# Side-chain preferences of a minibinder against a tRNA-binding domain

The target was the tRNA-binding domain of methionine–tRNA ligase from *Listeria monocytogenes* serotype 4b: DFDKIDLRVAEVKQVDKVKKADKLLCFQLDLGEGKLRQVLSGIAEFYQPEELIGKKVIVVSNLKPVKLRGLMSEGMILSGEKDGKLSVIEASSALPNGAKVK

The starting design was a 93-residue minibinder: SDTVRLTFSRHNFALAAGFFSNIAELLGLSPEAVAEARREFLELIRRDAEKYGYPEVSDDDDANIELYFRLAEHGEELRRSLYELLRRMVRRQ

The predicted pose of the binder on its target:
């Protein structure tokens, strides 16, 4: 079904607003790869950057990079949305960075 | 959940032809089907942009980013259309 989509636990290490796109946040995510992975997500309306630091989120990790506003995005952070309310989908802090979701 | 919901909601993803194409490719569409899906994606974007009087759609996602966000604010129907397009393309194989 969606076996081809590689979902991984990632820890949010850094979040910045994107100046030319006020709805975008630029994430630096730790997937246990020895280097942070940059991912852009359009959730700035729902989160201040500081409240995301340290959360463990779920990332589609096997996408080709996409350039947005001159920045490369190497993944997609999963969120749930209902009735205008949005939240990132969080994993337990007990799961190691890079853990596979299935 | 049985739903790994790869949703193109107006809030959790930047809508972009590149993301749409990458998802289609991951889901197993042939290069030809991915190209067709990308064209249909851009046609839906163009139709909505014209409807609301927004600037002409570029082939460059980077140039379209603000347009995509503005359309997402109006576009629950657009989001639904994009999901259905992807689902149809996957079923065709």
């Amino acid at each position: 079904d969606f076996d081809k989509i590689d979902l991984r636990v990632a820890e949010v290490k850094q979040v910045d607003k994107v100046k030319k796109a006020d709805k975008l946040l630029c994430f630096q995510l730790d997937l246990g790869e020895g280097k942070l992975r940059q991912v852009l997500s359009g959730i700035a309306e729902f989160y201040q950057p500081e409240e995301l630091i340290g959360k463990k989120v779920i990332v589609v990790s096997n996408l080709k990079p996409v350039k947005l506003r001159g920045l490369m995005s190497e993944g997609m952070i999963l969120s749930g949305e209902k009735d205008g309310k949005l939240s990132v989908i969080e994993a337990s802090s007990a799961l190691p960075n890079g853990a596979k979701v299935k | 959940s049985d739903t790994v919901r790869l949703t193109f909601s107006r809030h959790n993803f930047a809508l972009a032809a590149g993301f749409f194409s990458n998802i289609a490719e991951l889901l197993g569409l042939s290069p030809e089907a991915v190209a067709e899906a990308r064209r249909e994606f851009l046609e839906l974007i163009r139709r909505d942009a014209e409807k609301y009087g927004y600037p002409e759609v570029s082939d460059d996602d980077d140039a379209n980013i603000e347009l995509y966000f503005r359309l997402a604010e109006h576009g629950e129907e657009l989001r639904r259309s994009l999901y259905e397009l992807l689902r149809r393309m996957v079923r065709r194989q």

All structures and effects described here are predictions from a structural model, plausible but never verified by measurement.

At the starting site, binder helix 2 laid Phe19 against a hydrophobic patch formed by target Leu63, Val66, Leu68 and Met76. The preceding binder loop reached target Ser79 and Glu81, while acidic residues on helix 4 paired with target Lys23 and Arg69. This sequence was the first working design, the reference that each variant was built on and compared with.

## Helix 4 and the polar contacts

Predicted binding after I65W was worse than that of the working design. Binder Ile65 had rested against target Leu24 and Arg69, and the mutant could not be placed reliably. The indole may have been too bulky for that space.

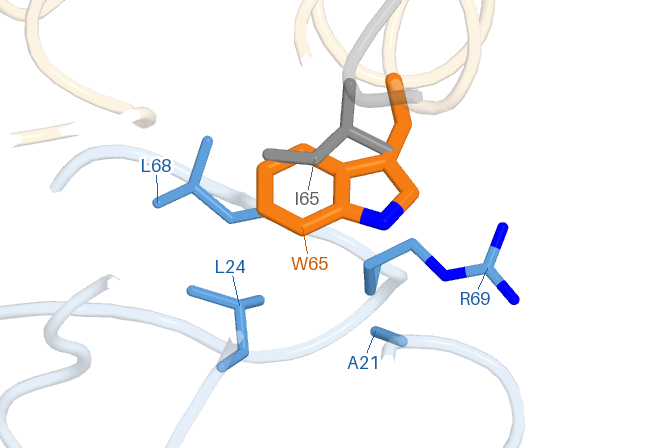
I65W is shown near target Leu24, Leu68 and Arg69, with the old side chain gray, the new one orange and target residues blue. Throughout, dashed lines are the polar contacts of just the one model drawn; some don't hold up in repeat predictions, and the text doesn't count them.

In the model, N12H+N22M seemed to disfavor complex formation. Binder Asn12 and Asn22 had hydrogen-bonded to the backbone of target Ser79 and Lys64, respectively. Methionine cannot replace an amide's hydrogen bond, but without a dependable mutant structure neither mutation could be singled out.

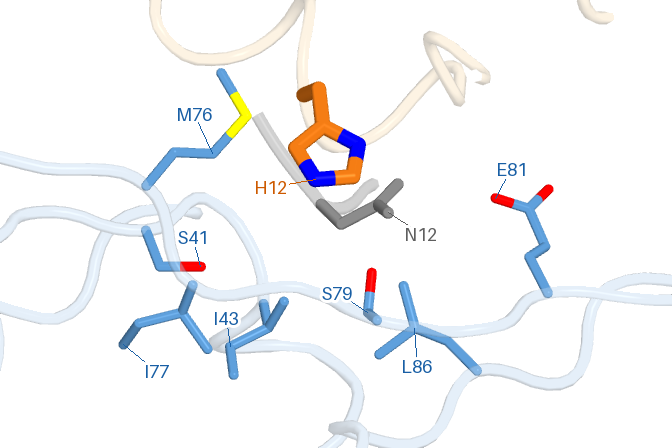
N12H is shown near target Met76, Ile77 and Ser79.

N12L+E25D+D62E made for a worse predicted binder. It removed the amide of binder Asn12, shortened Glu25, which had paired with target Lys64, and lengthened Asp62, which had bonded to the backbone of target Arg69. Such bonds depend on geometry, although the mutant's placement was too uncertain to show which suffered.

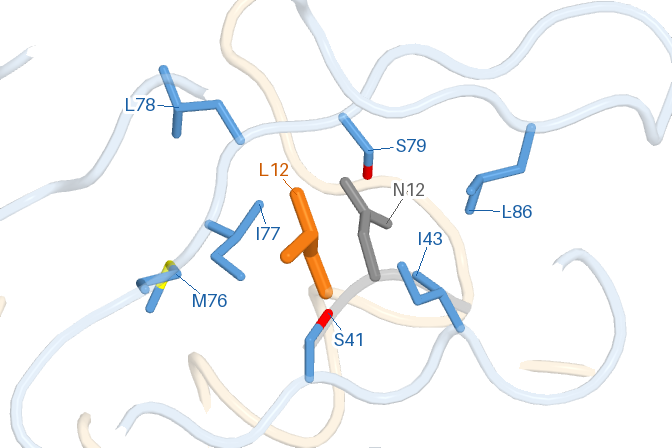
N12L is shown near target Ile77, Leu78 and Ser79.

## The helical faces

The V4L+N22S mutant looked like a large improvement in the predictions and became the working design. Binder Ser22 kept the hydrogen bond to the backbone of target Lys64, while position 4 made no persistent contact before or after. The binder shifted, bringing its Thr3, Thr7 and Leu15 against target Ile5, Met76 and Leu40, respectively. The shorter serine may have allowed a closer approach, but its effect was not isolated.

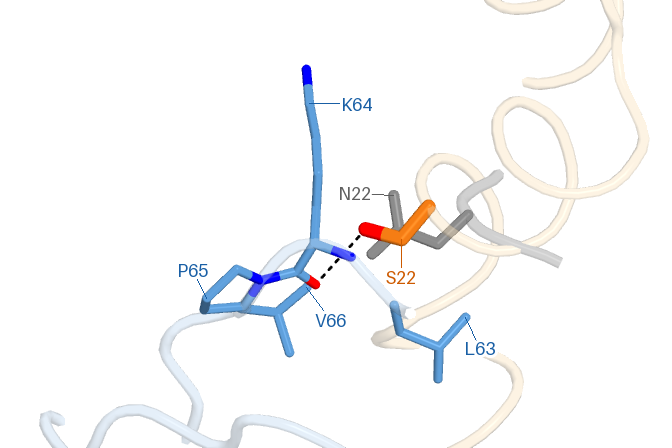
N22S is shown near target Leu63, Lys64 and Val66.

Computed binding after T7L+E66D+E73D was far better again, and all three mutations were carried forward. Binder residue 7 still touched target Met76, and the shortened acids at 66 and 73 kept their salt bridges to target Arg69 and Lys23. Leucine plausibly suited the nonpolar methionine better than threonine did, though the unchanged partners left the gain unexplained.

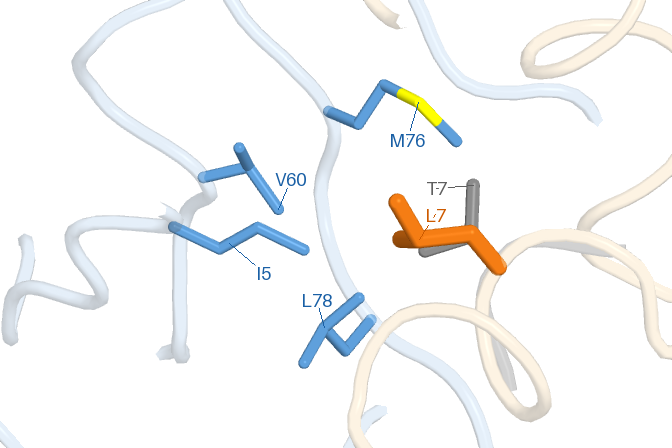
T7L is shown near target Val60, Met76 and Leu78.

Relative to the working design, L4V+E25S was predicted to disfavor complex formation. Binder Leu4 had only grazed target Ile5, whereas Val4 met target Phe2; residue 25 stayed at the fringe of target Lys64. These contacts did not account for the decline, although losing a negative charge near the lysine may have contributed.

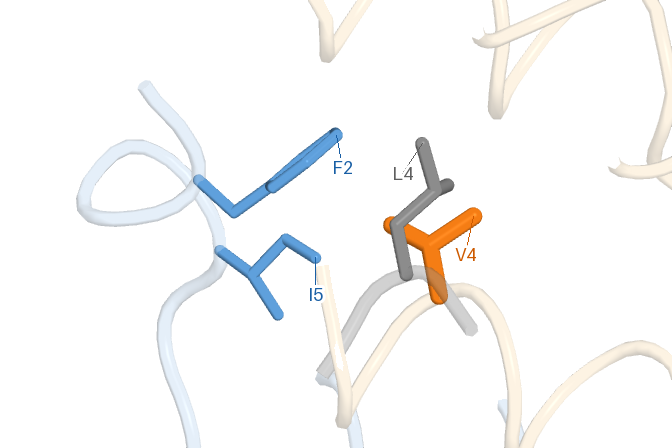
L4V is shown near target Phe2 and Ile5.

F19H+F69L made for an essentially unchanged binder in the model and was not retained. Binder His19 kept target Leu63 and Val66 as partners, lost Ser73 and Met76, and hydrogen-bonded to the backbone of Lys64 and Gly75. Binder Leu69 held target Lys23 and Leu24 but lost Gly42. The new polar bonds may have offset the reduced packing.

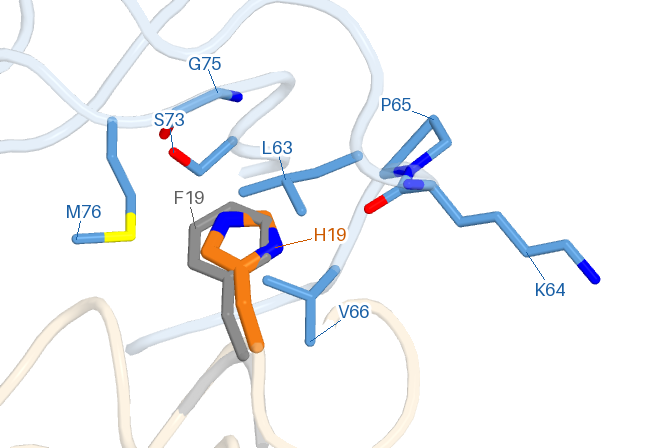
F19H is shown near target Leu63, Lys64, Val66 and Gly75.

The L15P+I45V mutant looked like a large step backward in predicted binding. Binder Leu15 had lain against target Leu40 and Ser41, whereas Pro15 met Leu68; binder position 45 had no lasting target contact in either form. Proline, with its constrained backbone, may have distorted helix 2, consistent with rearranged contacts in the adjacent loop.

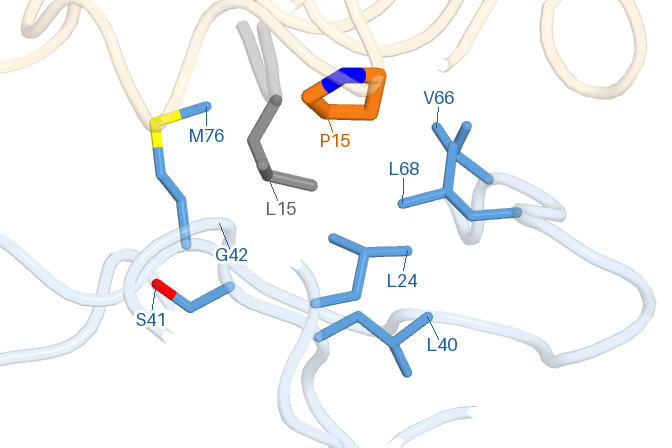
L15P is shown near target Leu40, Ser41 and Leu68.

## The loop at target Glu81 and its surroundings

Modelled binding after H11R+D62W was worse than that of the working design. Binder Arg11 replaced histidine's hydrogen bond to target Glu81 with a salt bridge. Binder Trp62 lay on target Val66 and Leu68 but lacked aspartate's hydrogen bonds to the backbone of Arg69 and Gly70, a loss that may have outweighed the new ion pair.

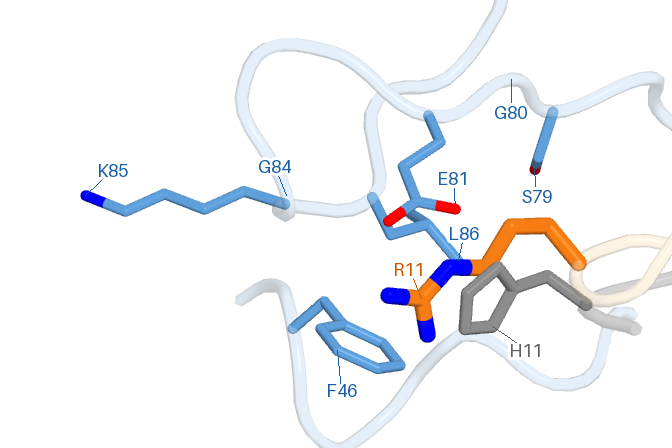
H11R is shown near target Ser79, Glu81 and Leu86.

H11Y+L15F seemed to leave predicted complex formation unaffected and was set aside. Binder Tyr11 hydrogen-bonded to the backbone of target Gly84 instead of to Glu81, and binder Phe15 extended its reach to target Leu24, Gly42, Leu68 and Met76. Elsewhere, the salt bridge from binder Asp73 to target Lys23 disappeared, and the broader packing brought no net benefit.

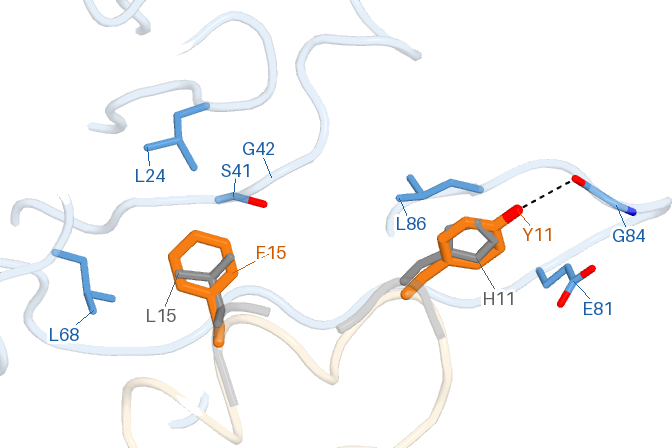
L15F and H11Y are shown near target Leu24, Leu68, Glu81 and Gly84.

L15E alone made for a binder of about the same expected strength and was not kept. Binder Glu15 gave up target Leu40 but hydrogen-bonded to Ser41 and the backbone of Gly42. This part of the target apparently accepted polar bonds in exchange for hydrophobic contact.

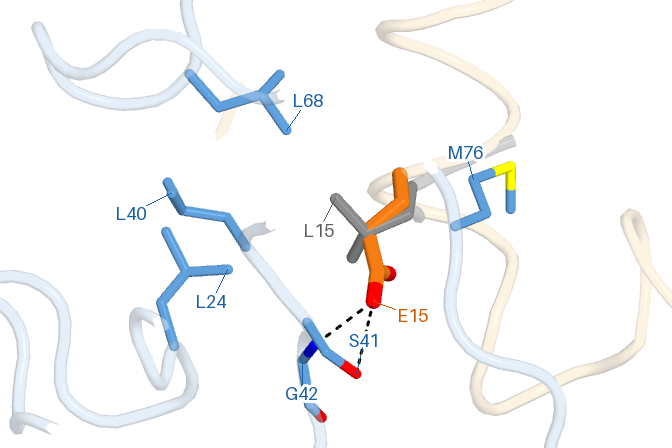
L15E is shown near target Leu40, Ser41 and Gly42.

The H11K+G18Y mutant looked like a step backward in the model. Binder Lys11 kept histidine's neighbors but lost the hydrogen bond to target Glu81. Binder Tyr18 reached target Val66, Lys67 and Leu68, a strand that glycine had scarcely brushed, while binder Phe19 lost target Leu63 and Gly75. The added ring may have propped helix 2 away from its patch.

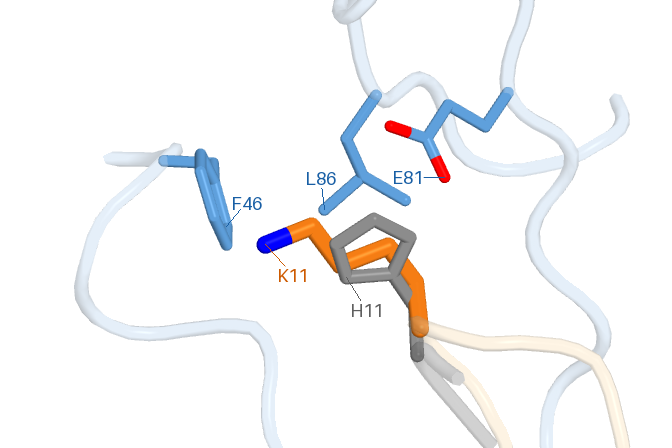
H11K is shown near target Phe46, Glu81 and Leu86.

Predicted binding after H11E+D61I was on par with that of the working design, which stayed in place. Binder Glu11 settled against target Ser79, Gly80 and Leu86 despite the like charge of nearby Glu81, and binder residue 61 lost a marginal contact with target Leu68. Histidine's hydrogen bond thus appeared dispensable.

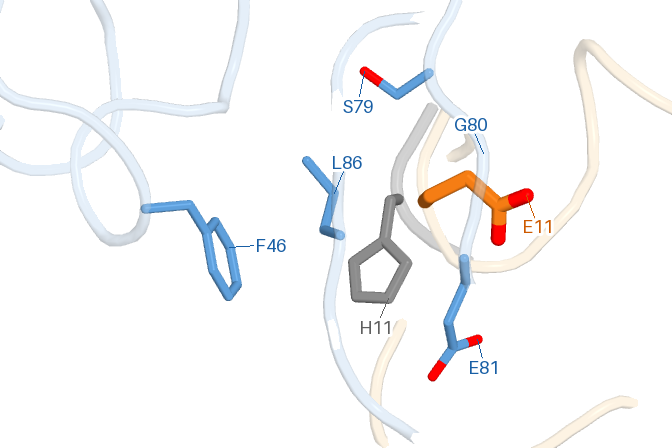
H11E is shown near target Ser79, Gly80, Glu81 and Leu86.

## The patches around target Ile5, Ser41 and Leu86

L26V+R87E seemed to favor complex formation slightly in the model and became the working design. Binder Val26 retained leucine's contacts with target Lys4, Ile5, Asn62 and Leu63, and binder Leu27 gained target Ile5. Binder position 87 had no stable partner at this stage. A small adjustment of helix 2 or the change in charge could have been responsible.

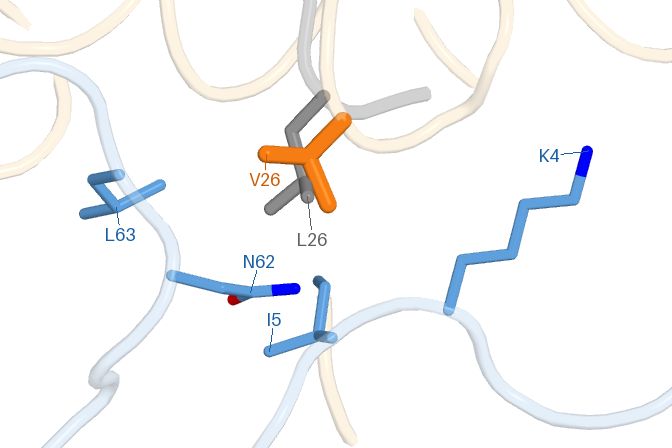
L26V is shown near target Lys4, Ile5, Asn62 and Leu63.

T3L+L15E+D61P made for a slightly worse predicted binder. Binder Leu3 stayed on target Ile5, and binder Glu15 again bonded to the backbone of target Gly42. Binder Pro61 only skimmed target Lys67, while its neighbor Asp62 lost target Leu68. Since L15E alone had been neutral, the other mutations or the altered background probably contributed.

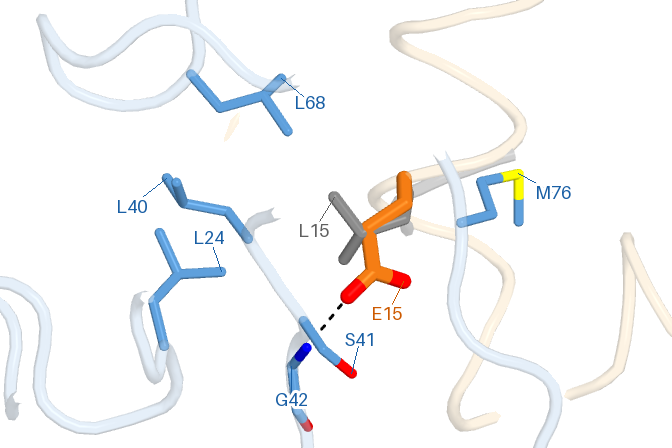
L15E is shown near target Ser41, Gly42 and Met76.

The H11A mutant looked like a slight improvement in computed binding and was kept. Binder Ala11 gave up target Phe46 and Glu81, retained Leu86, and sat against Ser79 and Gly80. As the only mutation, it suggested that a methyl group fitted this strand a little better than a hydrogen-bonding ring.

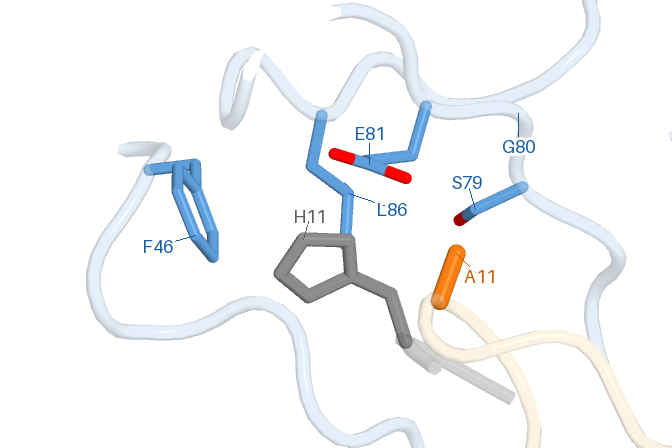
H11A is shown near target Ser79, Gly80 and Leu86.

## The interface as a whole

The best design carried V4L+T7L+H11A+N22S+L26V+E66D+E73D+R87E and was predicted to bind far better than the start, with a confidently modelled interface.

Its sequence was: SDTLRLLFSRANFALAAGFFSSIAEVLGLSPEAVAEARREFLELIRRDAEKYGYPEVSDDDDANIDLYFRLADHGEELRRSLYELLERMVRRQ

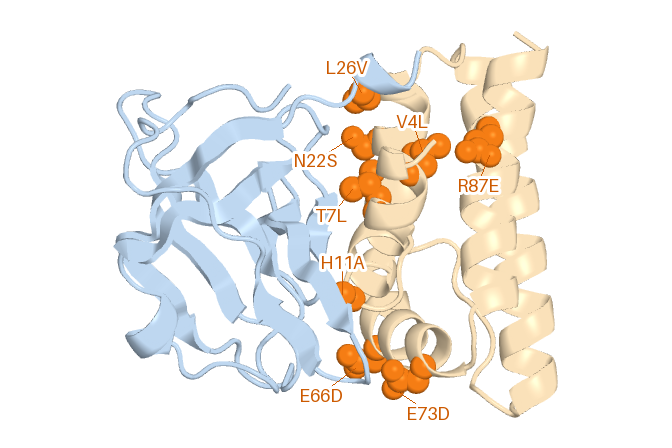
The final complex is shown with the target pale blue, the binder pale orange and the side chains that differ from the start as orange spheres.

The predictions favored a hydrophobic face bordered by short polar side chains. Binder Phe19 covered target Leu63, Val66 and Met76, binder Val26 and Leu27 met target Ile5, and binder Ile65 and Phe69 lay on target Leu68 and Leu24, respectively. Binder Asn12, Ser22 and Asp62 hydrogen-bonded to the target backbone, while Arg10 and Asp66 paired with target Glu81 and Arg69. The largest gains included leucine at binder positions 4 and 7, serine at 22 and aspartate at 66 and 73, always in combinations. Only alanine at 11 gave an isolated, if slight, benefit, and position 15 tolerated leucine, phenylalanine or glutamate.

The predictions disfavored tryptophan at binder position 65. Less certainly, because other mutations accompanied them, they also argued against proline at 15, tyrosine at 18, long basic side chains at 11, and replacing Asn12 or Asp62.